# Designing a minibinder against a Bacillota C_GCAxxG_C_C family protein

The target is a C_GCAxxG_C_C family protein from Bacillota, or possibly one domain of it.

Target sequence: MLEQQASQIAREEMNSGSNCCQSVLVAAGKVWNMPVGDDILAAAKMFGGGMGSGCTCGALAGMVMAAGIREQYCQHPRGSQLVQDLHDQFKEEFGATCCRVIKKKRSVIEKIGNKACVELTGKTAALLVRQWEGIDDGAETASVNYHTHAK

The starting design is a helical minibinder of 92 residues: GASEKQIKELMEITEELMEEVKEMMEKLKRKMEHGASMEQVMELMQLEDQLDALEELKAMLMEMLAEDEDDDEKIEFIFMALMRMRRVLRKQ

Folding the sequences together gives this model.
């Protein structure tokens, strides 16, 4: 399933040294065959470590940026409201949007390595794909064609 | 008894690892003195998280000593966490 592939790719990118923002963008690019340019990945570098300040989660930022890039190629039926859904679902799943607050909720084991951040990044990539593909249902129940869009 | 000895041994390991993390943080801060890369900022944040984890493990051990607790599962959990921490720090 695309969301599981996105999660795996994002985890692999984290383990290769990319930050969470870059990793979500790369994962979205690969599962959607969507071009993510070098300038975008360079800009994403500055979202690492909560913009270097421990706050706004870079995975959240990467998810929103990827949605914006994808909108360029096919309009989502919900338009800008999709971004609200992504933000709210991220907050619901992780309890906050700030890295410091999210980290405070982690167990001792999760704090020892970066595995919790890798897991969060993978889950965020999956959330993006799930929300994009699942929200496009309208009255239909079948698979979503992400290249079909309103003009 | 034996549990108290084990808890004190784990306390020594915890404090030793805390000193190692603090030394790594100081060394990194000196490298960052006149400008930091994003990689260095993220590395420092990871070390801060690791120190916080060690402080939590130390607090658990102190509580066990104060309560004269004999909980083999908790001792094993703390031991495994400390060995994992040691392994992770050696790779950093």

The site on the target has two parts. One holds the helical residues K45 and M46, with N19, G48, G49, G52, S53 and G54 in loops. The other holds the helical residues K103, V108, I109, K111 and I112, with R106, G113 and N114 in loops. The binder faces them with its second and third helices.

Every structure and every statement about binding here comes from prediction, and none from measurement.

## 1. E56K and L57I

With E56K and L57I, the binder likely ranks far below the running best, which is still the starting design. In helix 2, E56 forms a salt bridge with target K111, and both E56 and L57 rest against target V108. The variant has no reliable pose, so its contacts are unknown. A lysine facing K111 could turn attraction into repulsion, though the β-branched isoleucine may also fit poorly.

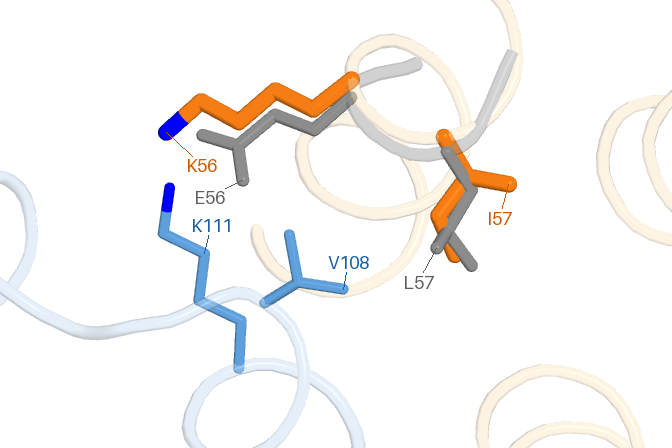
E56K and L57I near target V108 and K111, overlaid on the earlier pose, with old side chains gray, new ones orange and target residues blue. Throughout, dashed lines are the polar contacts of just the one model drawn; only those that persist from model to model count as bonds in the text.

## 2. V41I and M45Q

Note on V41I and M45Q: predicted binding goes up. Binder I41 lies against target G52, as valine did. Binder Q45 keeps methionine's contact with target G49 and adds hydrogen bonds to the backbone of G49 and G52. Glycines leave their backbone accessible, which plausibly suits an amide, but the two changes are not tested separately. Both carry forward in the new running best.

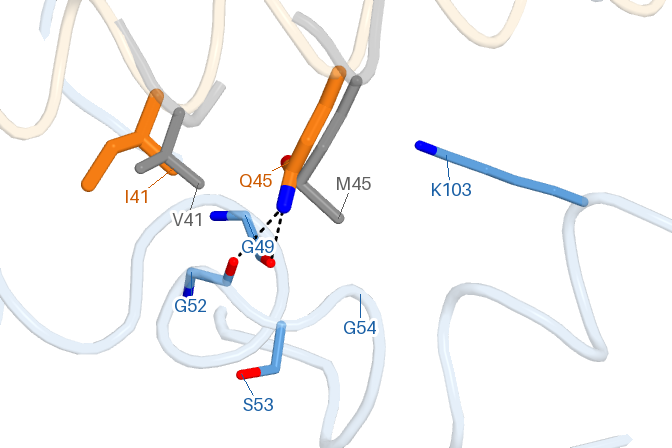
M45Q and V41I with target G49, G52, S53, G54 and K103.

## 3. E56L and R84N

What is modeled in this case is E56L with R84N, and the pair appears to impair binding severely. No dependable pose emerges. Leucine cannot reproduce E56's salt bridge with target K111, and asparagine may be too short to cover target I109 and I112 as R84 does from helix 3. Either loss could matter.

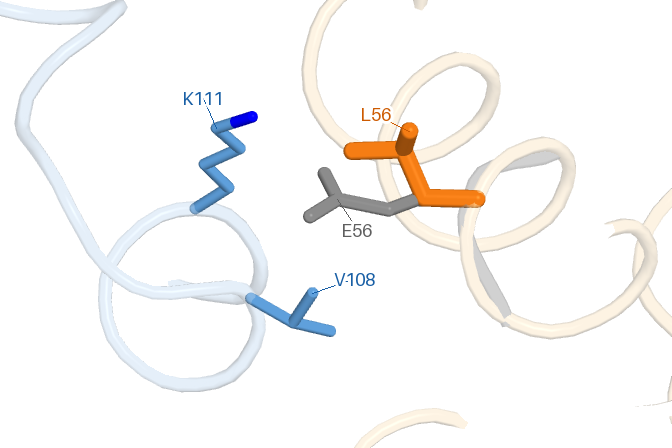
E56L near target V108 and K111, overlaid on the earlier pose.

## 4. M38T and F77L

With M38T and F77L, the binder likely ranks well below the running best. Binder M38 lies across target K45, M46 and G48, whereas threonine makes no lasting contact. L77 only grazes target I109, which F77 packed against. The pose shifts: binder Q50 and L57 gain contacts within target K111 to G113, while I41 and Q45 lose contacts with the glycine loop. Smaller side chains seem to loosen both ends of the interface.

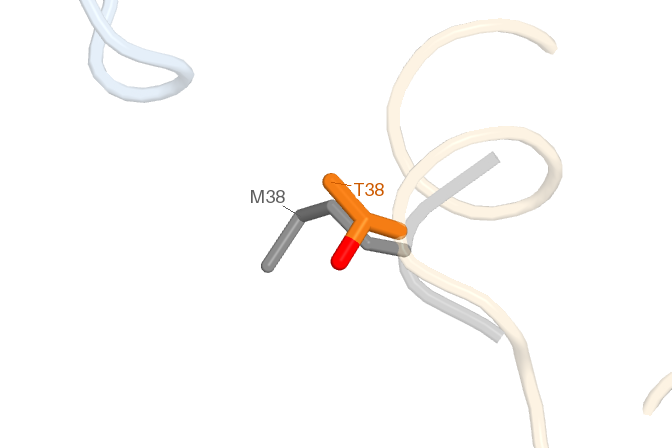
M38T, with the old binder overlaid on the new pose and no target residue near enough to draw.

## 5. I41R, Q45M and Q50D

Note on I41R, Q45M and Q50D: predicted binding drops sharply. Binder R41 loses target G52, and M45 gives up the backbone hydrogen bonds and just brushes target G49. D50 loses both the packing and the backbone hydrogen bond that Q50 made with target I112. In a shifted pose, binder L57, M60 and I78 find new contacts on target I109 or I112, while R84 and V88 leave I112. The new packing apparently cannot make up for these losses.

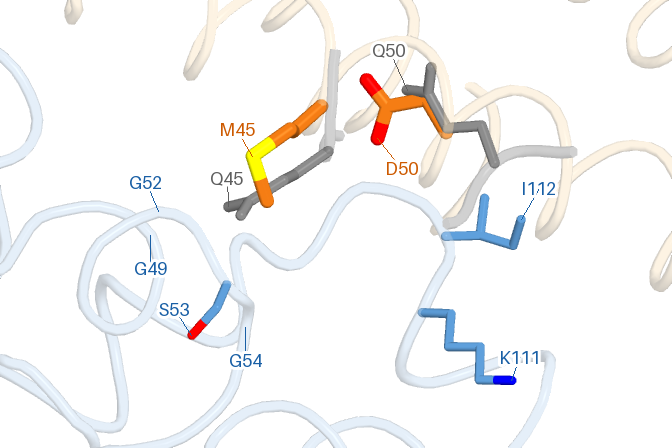
Q45M and Q50D with target G49, G52, S53, G54, K111 and I112.

## 6. E33R and E63T

What is modeled in this case is E33R with E63T, and it appears to leave binding about the same. Neither position, in helix 1 and helix 2 respectively, holds a steady contact with the target before or after, which probably explains the tolerance. The changes are not kept.

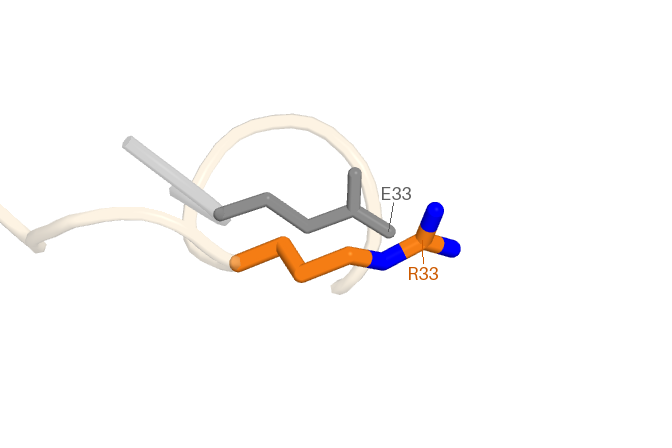
E33R, with no target residue near enough to draw.

## 7. E39R, L57W and R84F

With E39R, L57W and R84F, the binder likely ranks far beneath the running best. Its placement is too uncertain to read contacts from. Arginine puts a positive charge near target K45, which E39 lightly touched. The aromatic rings may crowd target V108 at binder position 57, and target I109 and I112 at position 84. The three effects cannot be separated.

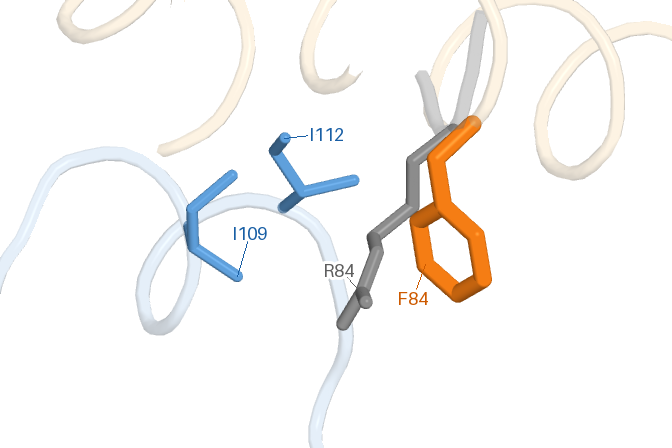
R84F near target I109 and I112, overlaid on the earlier pose.

## 8. E56K and F77I

Note on E56K and F77I: expected binding falls steeply, again without a trustworthy pose. The variant gives up the salt bridge to target K111 and the aromatic ring on target I109. Every replacement of binder E56 so far accompanies a large loss, suggesting that the acid matters, although each comes with a second change.

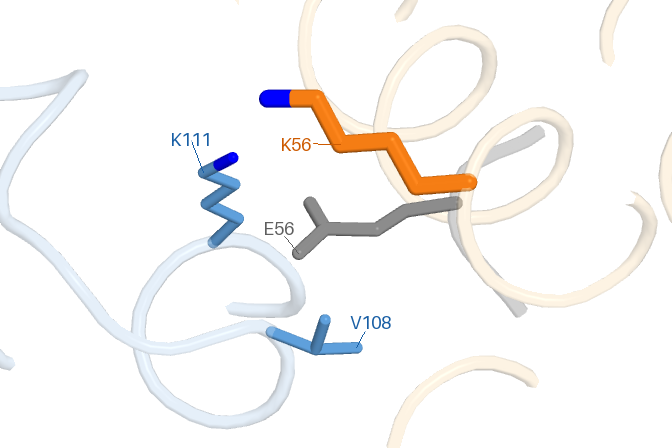
E56K near target V108 and K111, overlaid on the earlier pose.

## 9. M42E and R84M

What is modeled in this case is M42E with R84M, and it appears to enhance binding. Binder E42 keeps the contact with target G48 but drops the one with N19. M84 covers target I109 and I112, as arginine did. Methionine may suit these isoleucines because it is long and flexible without carrying a charge, but no added contact explains the gain. Both changes join the running best.

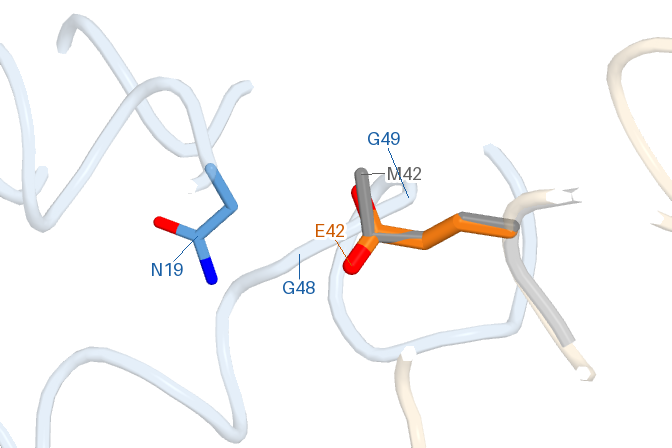
M42E with target N19, G48 and G49.

## 10. D49F and Q50R

With D49F and Q50R, the binder likely ranks below the running best. Binder F49 trades the salt bridge with target K103 for packing against it. R50 preserves glutamine's packing and backbone hydrogen bond at target I112, but binder V88 loses that residue. Removing an acid and adding a base may be unfavorable beside this positively charged stretch of the target.

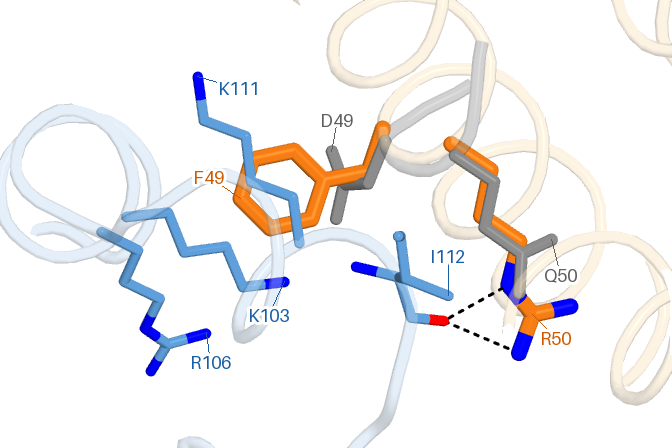
Q50R and D49F with target K103, R106, K111 and I112.

## 11. Q45N and M84I

Note on Q45N and M84I: predicted binding goes down a long way. Binder N45 is one methylene shorter than glutamine, and it skims target G49 and G52 without the hydrogen bonds. I84 likewise hardly reaches target I109 and I112, and binder A53 loses its contact with target K111. Both changes keep the chemical class, so reach is the likely problem.

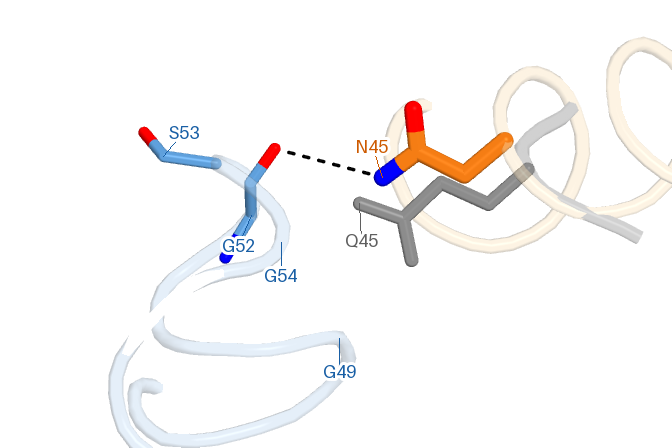
Q45N with target G49, G52, S53 and G54.

## 12. L57F and M85D

What is modeled in this case is L57F with M85D, and it appears to weaken binding greatly. The model finds no convincing pose. Binder L57 previously packed against target V108, and M85 against target I112. The ring may fit badly, and aspartate brings a charge to a hydrophobic contact where it would be costly to bury.

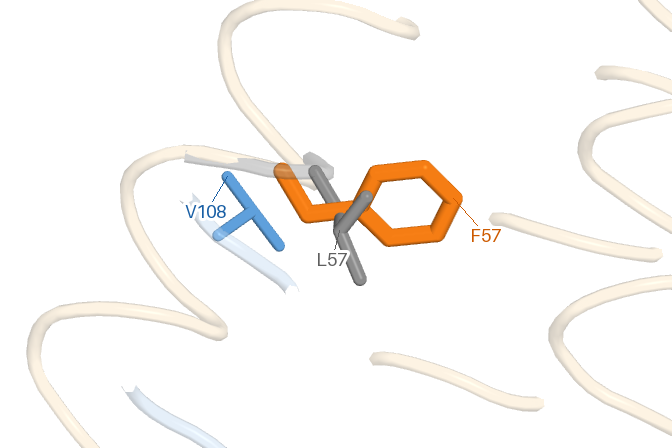
L57F near target V108, overlaid on the earlier pose.

## 13. M38Y, E39S and V88A

With M38Y, E39S and V88A, the binder likely ranks far below the running best. Binder Y38 still meets target K45 and M46 but misses G48. S39 loses the salt bridge that E39 makes with target K45 in the running best, and A88 scarcely touches target I112, which valine packed against. All three give something up, so the cost may be shared.

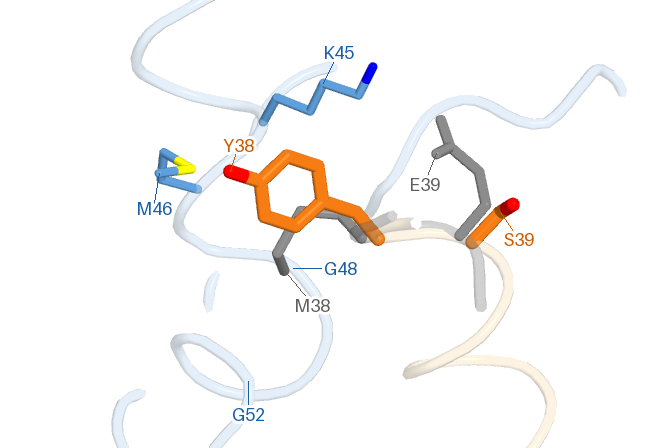
M38Y and E39S with target K45, M46, G48 and G52.

## 14. Q50K and A81I

Note on Q50K and A81I: computed binding goes down heavily. Binder K50 retains the backbone hydrogen bond to target I112 but no longer packs against it. I81 makes firm contact with target I109 and I112, which alanine only grazed. The contacts do not explain so large a loss, though crowding or added positive charge near target K111 could contribute.

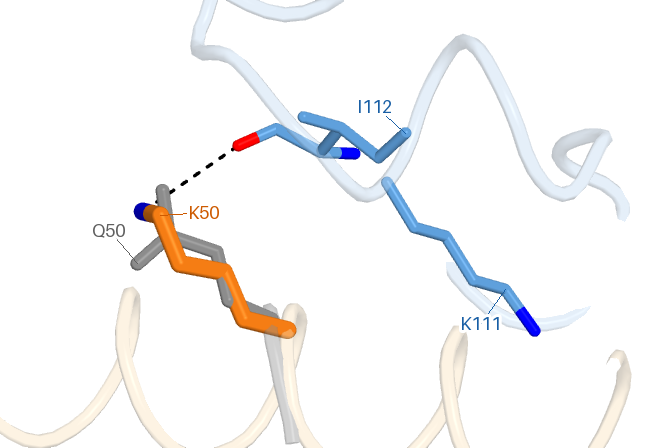
Q50K with target K111 and I112.

## 15. I7T, K22R and D49Q

What is modeled in this case is I7T, K22R and D49Q together, and they appear to enhance binding. Binder positions 7 and 22, in helix 1, have no steady target contact before or after. Q49 exchanges the salt bridge with target K103 for packing against K103 and K111 and a hydrogen bond to R106. That salt bridge therefore seems dispensable. A longer, neutral amide may fit better among these basic residues, though the change is not tested alone. All three are kept.

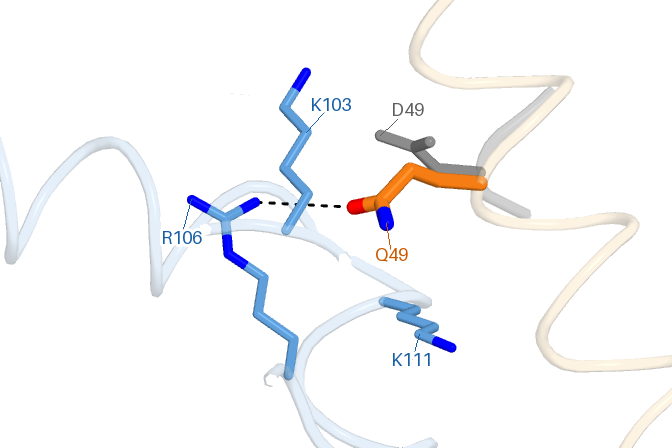
D49Q with target K103, R106 and K111.

## What this target wants from a binder

The best design overall is variant 15, which carries I7T, K22R, V41I, M42E, M45Q, D49Q and R84M. It is predicted to bind far better than the start, with a confidently modeled interface.

Final sequence: GASEKQTKELMEITEELMEEVREMMEKLKRKMEHGASMEQIEELQQLEQQLDALEELKAMLMEMLAEDEDDDEKIEFIFMALMMMRRVLRKQ

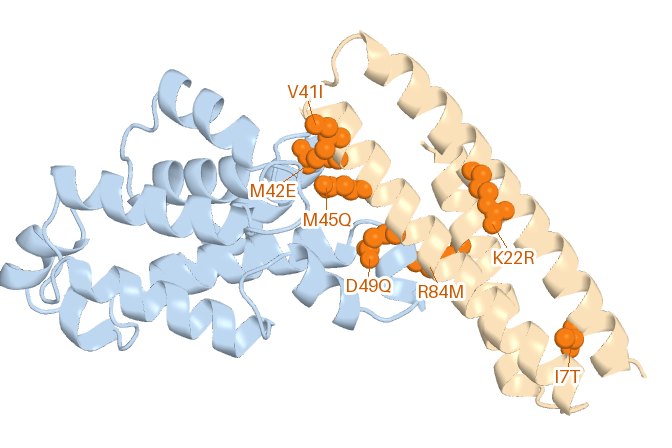
The final complex, with the target pale blue, the binder pale orange and side chains that differ from the start as orange spheres.

The predictions favor glutamines along binder helix 2. Q45 hydrogen-bonds to the backbone of target G49 and G52, Q46 and Q50 to the backbone around target I112 and G113, and Q49 to target R106. They also favor keeping acids opposite the target's lysines, with binder E39 at K45 and binder D52 and E56 at K111. Binder Q46 and D52 are never varied, so their case rests on contacts alone.

The remaining contacts are mostly hydrophobic. Binder L57 covers target V108, while F77, M84, M85 and V88 cover target I109 and I112, with a long, flexible side chain favored at 84. At the other end, binder M38 spans target K45, M46 and G48, with I41 on G52 and E42 on G48.

The predictions argue against shorter side chains at binder positions 38, 45, 77, 84 and 88, aromatic rings at 57 and 84, a charge at 85, and new positive charges at 39, 41, 50 and 56. Because every variant combines changes, these preferences are inferences from the overall pattern.